The target was the energy transducer TonB from Sphingomonas.

Target sequence: MDETPPRWLRGRLNDGDYPGAVGEAGIHGTVTVKFMVWTDGRVRTCEILRSSGNPTLDDTTCRLIQKRFRYRPSLDADGHPVPAWLIENHEWVIQGG

Starting minibinder sequence: MKKEYLPAPVDDPEIIELYFELQSGKLNKKEALKIVKKIKKLAKENRAKSPFPAYLPVSVPEN

Predicted starting complex, target first:
Amino acid sequence: MDETPPRWLRGRLNDGDYPGAVGEAGIHGTVTVKFMVWTDGRVRTCEILRSSGNPTLDDTTCRLIQKRFRYRPSLDADGHPVPAWLIENHEWVIQGG
Amino acid sequence: MKKEYLPAPVDDPEIIELYFELQSGKLNKKEALKIVKKIKKLAKENRAKSPFPAYLPVSVPEN
């Protein structure tokens, strides 16, 4: 049996999660993060690998991923859950207006 | 279109640089597949120092 990666089950980042005021000018940016999915499917240890250029977006991304995202954990070759590192990209497109 | 999780040591800076090149949006399909092949080769040659597996999300453009 081959090992399998974690599988995203739920958890989203929405435009309203950006802490800036409603109607702020269009905010745009992609954050690349590295985090660990634990055997219970929860996210721990989130690091920014590539900043969006906006530290508020970077911090919000990691905080909410840790709080909200849930995964089916990675399985080893024997089918047992194991912690695993995952890289993810999140593109923020927050429309002004 | 389809995202695939590629097993690779994500603490390897060479692999991470190749991953960011792949993500640049500047590669056609042929160029992107060459980068994916390089990442796969390096992942096989370079053992992760972490005791845990690691995965990269890769997508290849259609053209």
């Amino acid at each position: 049996m081959d090992e399998t990666p974690p599988r995203w089950l739920r958890g989203r980042l929405n435009d309203g999660d950006y802490p800036g005021a409603v109607g702020e000018a269009g905010i745009h940016g992609t954050v690349t993060v590295k985090f660990m999915v634990w055997t219970d499917g929860r996210v721990r240890t989130c690091e920014i690998l590539r900043s969006s250029g906006n530290p508020t977006l970077d911090d919000t991304t990691c905080r909410l991923i840790q709080k909200r995202f849930r995964y089916r954990p990675s399985l080893d070759a024997d089918g047992h859950p194991v912690p695993a590192w995952l890289i993810e990209n999140h593109e923020w497109v927050i429309q002004g207006g | 279109m389809k995202k695939e999780y590629l097993p690779a040591p994500v603490d390897d800076p060479e692999i991470i640089e190749l991953y960011f090149e792949l993500q640049s949006g500047k590669l056609n399909k042929k160029e992107a597949l060459k980068i994916v092949k390089k990442i796969k080769k390096l992942a096989k040659e370079n053992r992760a120092k972490s005791p845990f597996p690691a995965y990269l999300p890769v997508s290849v453009p259609e053209n």

Every structure and outcome here was a computed prediction, and none was measured in an experiment.

## Trial 1: Position 56

With leucine 56 to phenylalanine installed, the binder was predicted to bind less well. Both side chains lay against the target's Ile87, so the larger ring found no new partner, and the contacts didn't explain the loss. The starting sequence remained the working design.

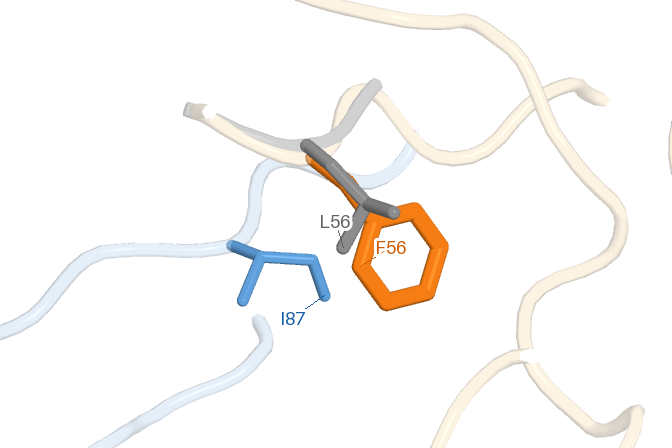
Leucine 56 to phenylalanine beside the target's Ile87, with the old side chain in gray, the new one in orange and the target in blue. Throughout, dashed lines are the polar contacts of just the one model drawn; the description keeps to bonds found in a majority of the models.

## Trial 2: Positions 11, 23 and 53

Next came aspartate 11 to leucine, glutamine 23 to methionine and proline 53 to valine. Predicted affinity worsened sharply, and no reliable bound structure emerged. The binder's Gln23 had hydrogen-bonded to the target's Asn89, and its Pro53 had touched the target's Val82 and Ala84, but I couldn't blame any single mutation.

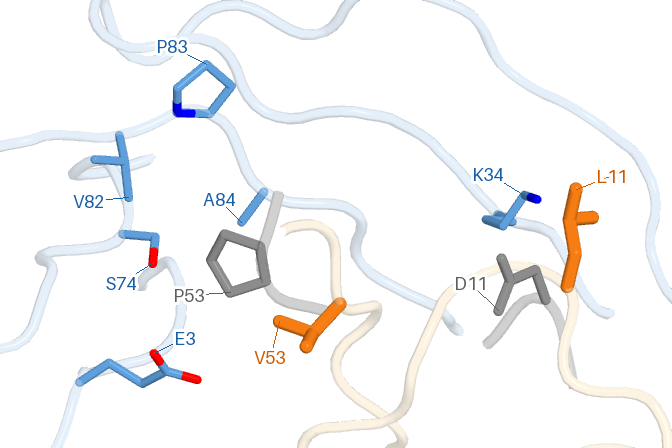
Proline 53 to valine and aspartate 11 to leucine, with the target's Lys34, Val82 and Ala84.

## Trial 3: Position 54

Introducing alanine 54 to glutamine lowered predicted binding. The glutamine reached the target's Trp85, which alanine had only grazed. However, the binder's Val10 lost that same tryptophan, and its Tyr5 let go of the target's Glu88, perhaps outweighing the gain.

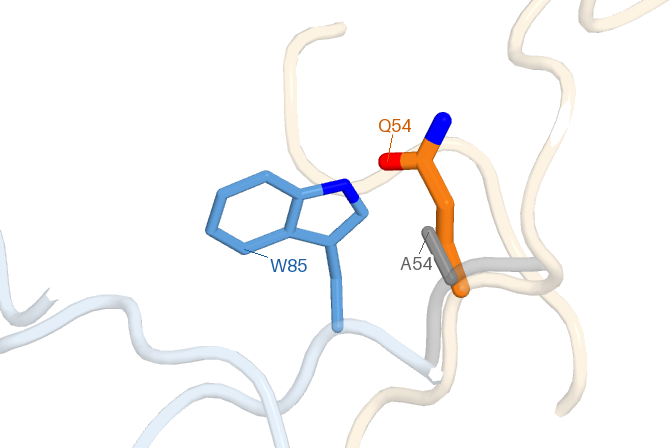
Alanine 54 to glutamine beside the target's Trp85.

## Trial 4: Positions 53, 54 and 57

What proline 53 to alanine, alanine 54 to glutamine and proline 57 to leucine produced was tighter predicted binding, and this became the working design. The binder's second strand gained backbone hydrogen bonds from Ala53 to the target's Pro83 and from Leu57 to the target's Ile87, although its first strand lost hold of the target's Glu88.

Proline has no backbone NH to donate, so replacing the prolines plausibly extended the pairing between binder and target strands. The credit belonged to the combination, since the glutamine had hurt alone and neither proline mutation was isolated.

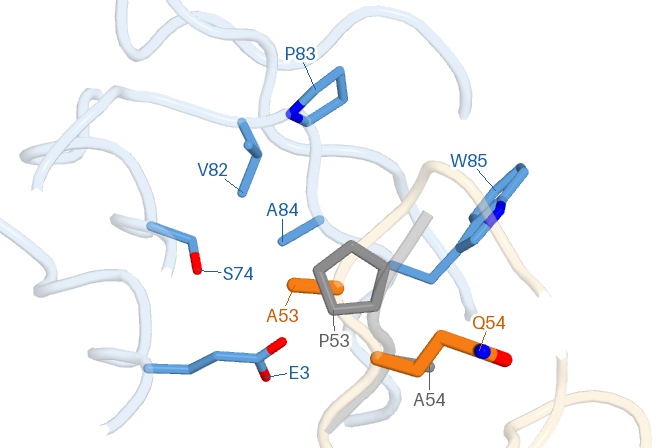
Proline 53 to alanine and alanine 54 to glutamine, with the target's Pro83, Ala84 and Trp85.

## Trial 5: Position 52

Once phenylalanine 52 to tyrosine was in the sequence, predicted affinity was higher, and the mutation was carried forward. Either ring rested on the target's Met36, Pro83 and Trp85. Tyrosine kept the aromatic packing, but the contacts didn't reveal why its hydroxyl helped.

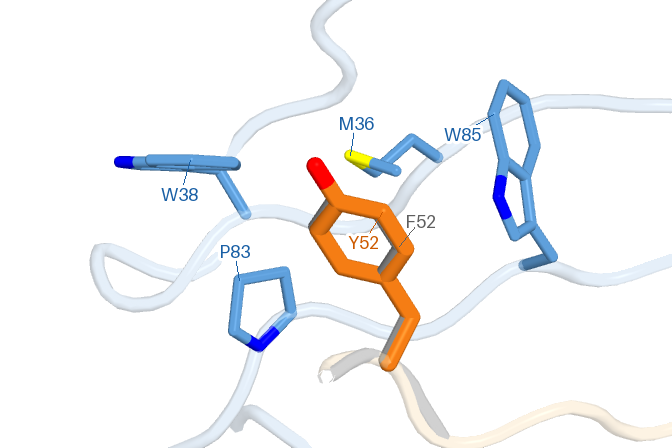
Phenylalanine 52 to tyrosine, with the target's Met36, Trp38, Pro83 and Trp85.

## Trial 6: Position 20

As I read it, phenylalanine 20 to asparagine was a non-event for predicted binding, and it wasn't kept. From the binder's first helix, the ring had covered the target's Thr32, Leu49 and Arg50. Asparagine gave up the leucine but hydrogen-bonded to the threonine, possibly an even trade.

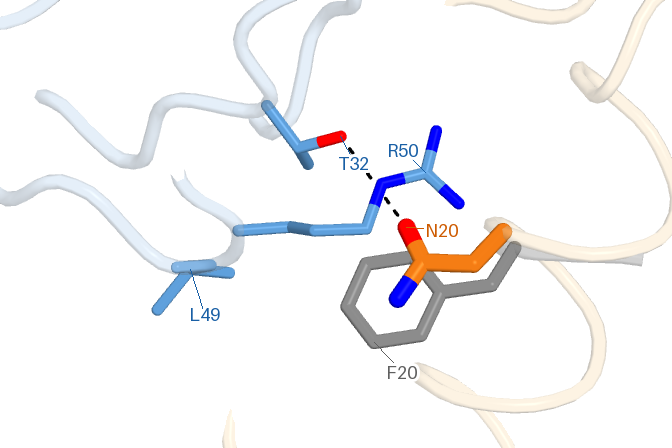
Phenylalanine 20 to asparagine, with the target's Thr32, Leu49 and Arg50.

## Trial 7: Positions 5, 52 and 55

With tyrosine 5 to arginine, tyrosine 52 to methionine and tyrosine 55 to methionine installed, the binder was predicted to be far inferior and couldn't be placed with confidence. Its Tyr5 and Tyr55 had shared the target's Pro5, Pro6 and Leu86. Aromatic rings stack well against prolines, and removing these along with the ring at 52 probably stripped away too much packing.

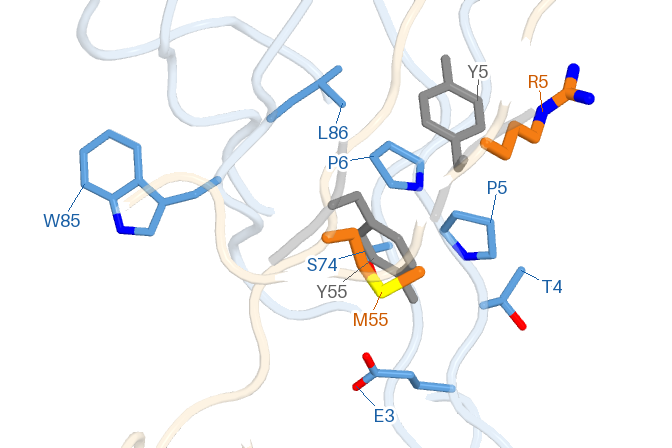
Tyrosine 55 to methionine and tyrosine 5 to arginine, overlaid on the earlier design's pose near the target's Pro5, Pro6 and Leu86.

## Trial 8: Positions 53, 55 and 63

Then came alanine 53 to proline, tyrosine 55 to tryptophan and asparagine 63 to aspartate. Computed affinity worsened. Proline gave up the backbone bond to the target's Pro83, while tryptophan lost the hydrogen bond to the target's Glu3 and the contact with its Leu86. Binder position 63 made no lasting contact either way, so I suspected the strand mutations.

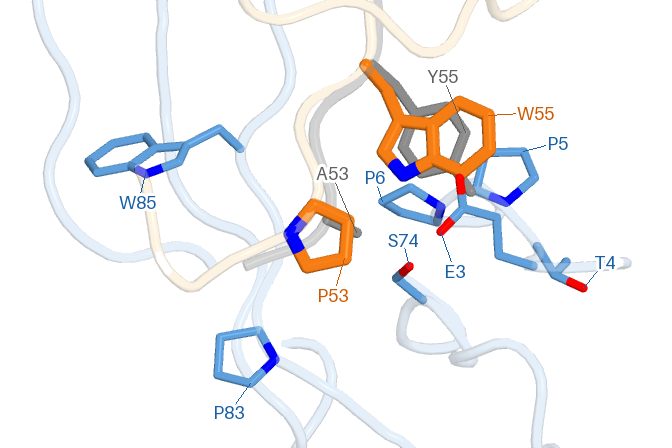
Tyrosine 55 to tryptophan and alanine 53 to proline, with the target's Glu3, Pro5, Pro6 and Pro83.

## Trial 9: Positions 5, 53 and 57

Introducing tyrosine 5 to valine, alanine 53 to proline and leucine 57 to glutamate left predicted binding about intact, and the working design stood. Valine reached only the target's Pro5, the backbone bond to its Pro83 disappeared, and glutamate sat beside its like-charged Glu88. Those contacts looked poorer, so they didn't account for the tie.

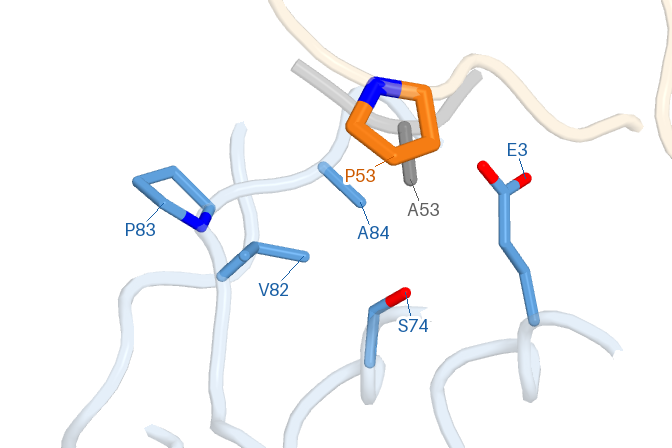
Alanine 53 to proline, with the target's Val82, Pro83 and Ala84.

## Trial 10: Position 10

What valine 10 to tyrosine produced was much weaker predicted binding. From a binder loop, valine had nestled among the target's Lys34, Trp85 and Ile87, whereas tyrosine kept only the tryptophan. The binder's Ala53 also lost its bond to the target's Pro83, suggesting that the ring was too bulky and disturbed the strand pairing.

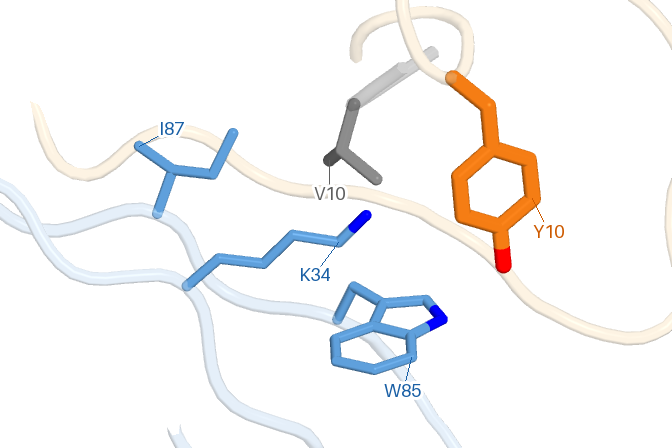
Valine 10 to tyrosine, with the target's Lys34, Trp85 and Ile87.

## Trial 11: Position 53

Once alanine 53 to tyrosine was in place, modelled affinity was lower. The ring added contacts with the target's Glu3, Asp76 and Val82, but the backbone bond to its Pro83 went, and the binder's Tyr52 slipped off the target's Met36 and Trp85. The extra reach may have come at the expense of the surrounding fit.

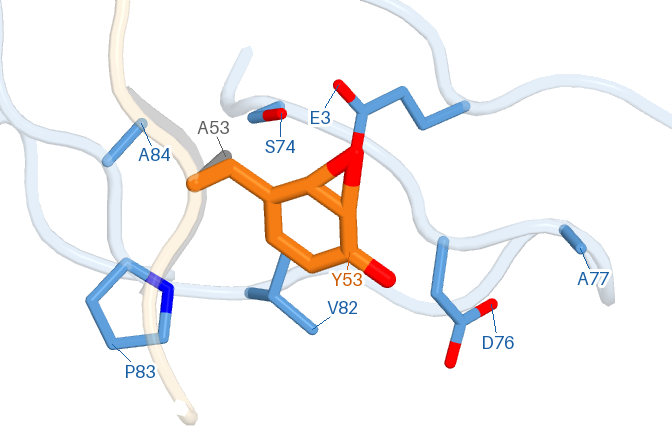
Alanine 53 to tyrosine, with the target's Glu3, Asp76, Val82 and Pro83.

## Trial 12: Position 51

The way I saw it, proline 51 to tryptophan was a large loss for predicted binding, leaving no trustworthy model of the complex. This loop proline had only brushed the target's Val82 and Pro83, so lost contacts explained little. Perhaps there was no room for so large a ring.

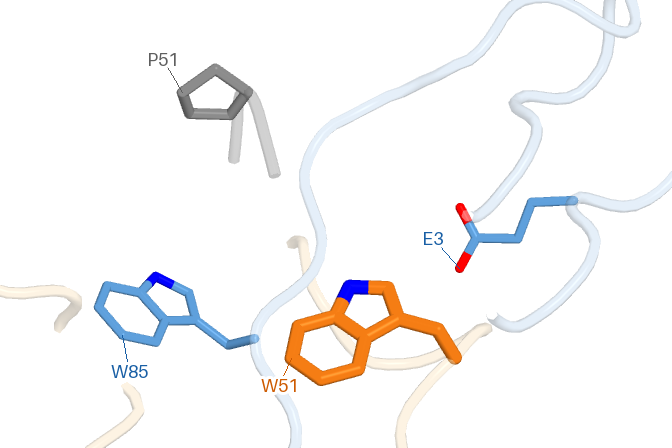
Proline 51 to tryptophan, overlaid on the earlier design's pose with the target's Glu3 and Trp85.

## Trial 13: Positions 5, 52 and 57

With tyrosine 5 to phenylalanine, tyrosine 52 to tryptophan and leucine 57 to asparagine installed, the prediction was a much poorer binder. Phenylalanine lost the target's Pro6, tryptophan lost its Met36, and the binder's Ala53 no longer bonded to the target's Pro83. A new hydrogen bond from asparagine to the target's Glu88 apparently couldn't offset the combined losses.

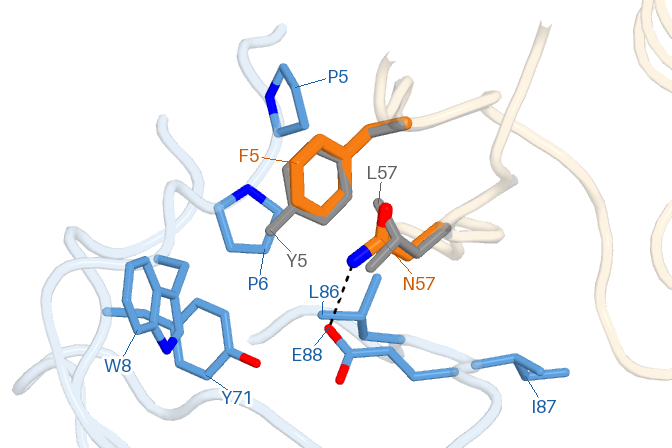
Tyrosine 5 to phenylalanine and leucine 57 to asparagine, with the target's Pro5, Pro6, Leu86 and Glu88.

## Trial 14: Positions 20, 55 and 57

Next were phenylalanine 20 to leucine, tyrosine 55 to tryptophan and leucine 57 to glutamate. Predicted affinity was roughly maintained, and none was adopted. The new leucine missed the target's Leu49, and glutamate again approached its Glu88. Tryptophan hydrogen-bonded to the target's Ser74 in place of Glu3, and the backbone pairing survived, which may have cushioned the changes.

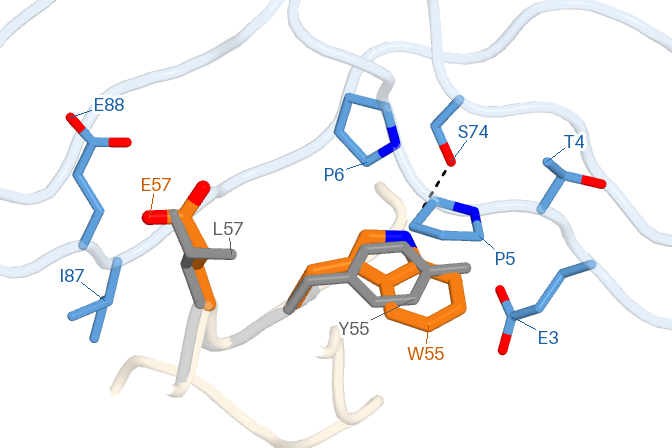
Tyrosine 55 to tryptophan and leucine 57 to glutamate, with the target's Glu3, Ser74, Ile87 and Glu88.

## Trial 15: Position 51

Introducing proline 51 to valine left computed binding essentially as it was, so the proline stayed. Valine made no persistent target contact, and proline had made hardly any. Set beside the tryptophan result, this suggested that the loop tolerated a compact residue without needing proline's rigidity.

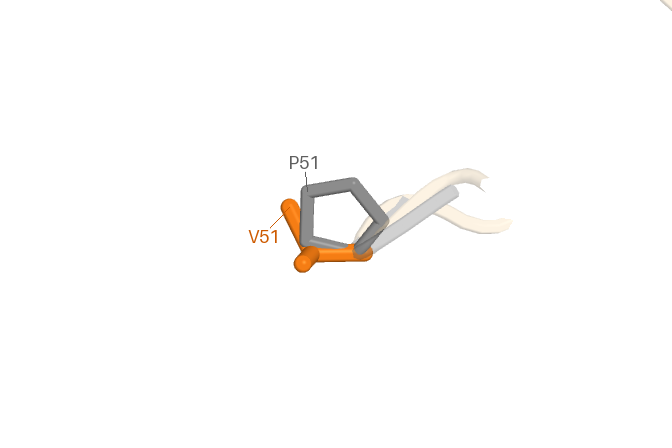
Proline 51 to valine, with no target residue near enough to draw.

## Trial 16: Positions 45, 52 and 53

What glutamate 45 to lysine, tyrosine 52 to proline and alanine 53 to proline produced was weaker modelled binding. Position 45, in the binder's second helix, had no stable target contact before or after. The proline at 52 lost the target's Met36 and Pro83, and the one at 53 lost a backbone bond, making that pair the likelier cause.

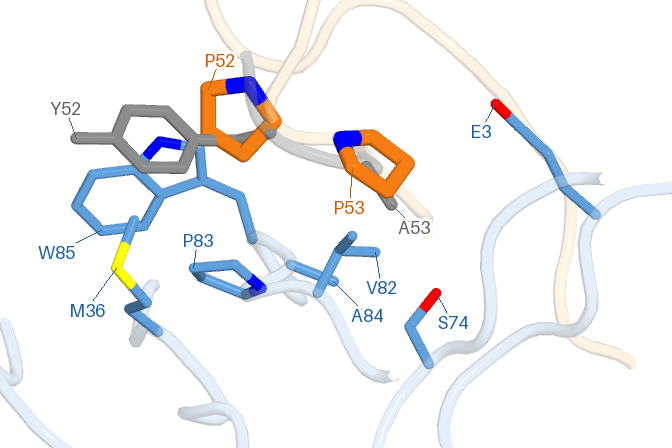
Alanine 53 to proline and tyrosine 52 to proline, with the target's Met36, Pro83 and Trp85.

## Trial 17: Positions 16, 55 and 57

Once isoleucine 16 to tyrosine, tyrosine 55 to arginine and leucine 57 to alanine were in the sequence, predicted affinity was far lower, with no dependable binding arrangement. The isoleucine had only skimmed the target's Ile87, and the leucine had leaned on its Glu88. As in trial 7, the binder lost the ring at 55 that covered the target's Pro5 and Pro6, a suggestive parallel, though neither trial isolated it.

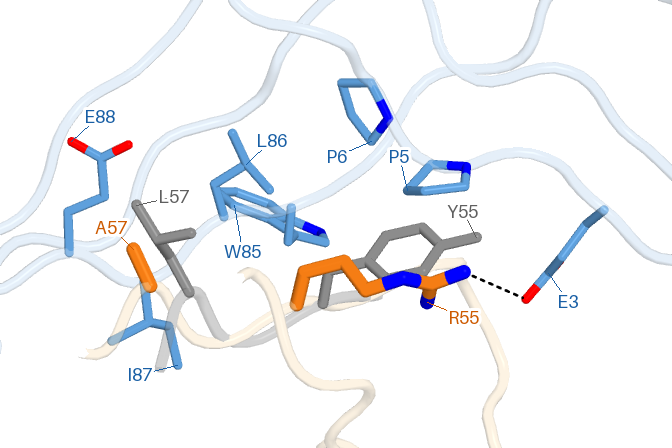
Tyrosine 55 to arginine and leucine 57 to alanine, with the target's Pro5, Pro6, Leu86 and Glu88.

## Trial 18: Position 7

As I saw it, proline 7 to lysine was a gain for predicted binding, and it joined the working design. The proline, in the binder's first strand, had made no consistent target contact. Lysine formed a salt bridge with the target's Glu3, and the binder's Tyr55 also settled against the target's Thr4. Pairing a long, positive side chain with that acidic residue was the likeliest source of the gain.

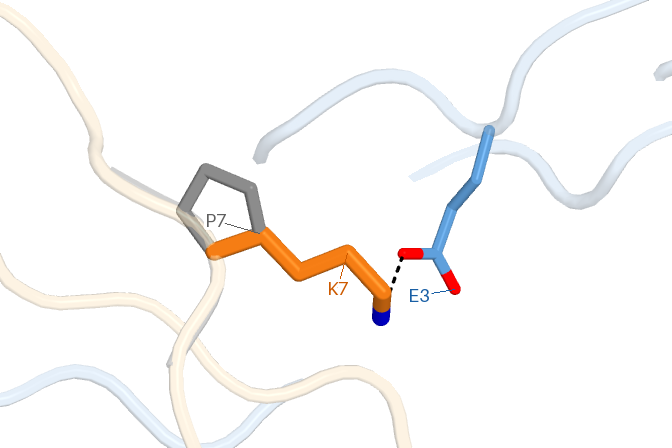
Proline 7 to lysine beside the target's Glu3.

## Trial 19: Position 53

With alanine 53 to tyrosine installed in this new working design, the binder was predicted to be far inferior. The ring again reached the target's Glu3, Asp76 and Val82 while the backbone bond to its Pro83 disappeared. This time the binder's Tyr55 also lost the target's Glu3 and bonded to the backbone of its Thr4, so crowding around that glutamate may have added to the cost.

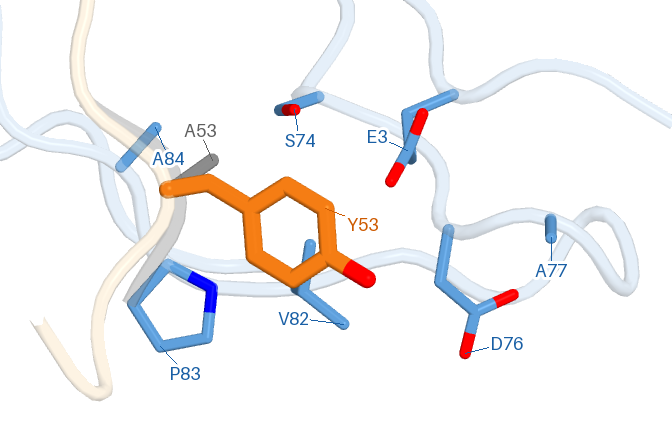
Alanine 53 to tyrosine, with the target's Glu3, Asp76, Val82 and Ala84.

## What the predictions favored

The best design overall came from trial 18. It carried proline 7 to lysine, phenylalanine 52 to tyrosine, proline 53 to alanine, alanine 54 to glutamine and proline 57 to leucine. It was predicted to bind far better than the start, with a confidently modelled interface.

Final sequence: MKKEYLKAPVDDPEIIELYFELQSGKLNKKEALKIVKKIKKLAKENRAKSPYAQYLLVSVPEN

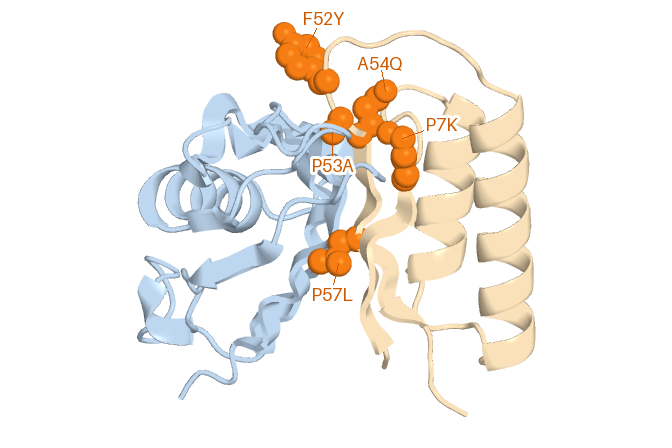
The whole final complex, with the target in pale blue, the binder in pale orange and the side chains that differ from the start as orange spheres.

The predictions favored a binder strand whose positions 53, 55 and 57 paired with the backbone of the target's Pro83, Trp85 and Ile87. Alanine at 53 and leucine at 57 allowed that full pairing, although proline at 53 was tolerated in one combination. They also favored aromatic rings on the binder: tyrosine at 52 over the target's Met36, Pro83 and Trp85, and tyrosine at 55 over its Pro5 and Pro6, where tryptophan held level in only one of two combinations.

Around that strand, the favored binder had a compact valine at 10, leucine rather than phenylalanine at 56, and lysine at 7 facing the target's Glu3. Its Tyr19 and Gln23 met the target's Asn89, but neither was tested alone, while its positions 5 and 20 could accept smaller residues, position 5 only in one of the combinations tried. The clearest things to avoid were large rings at binder positions 10, 51 and 53, and combinations that took the aromatic ring away from 52 or 55.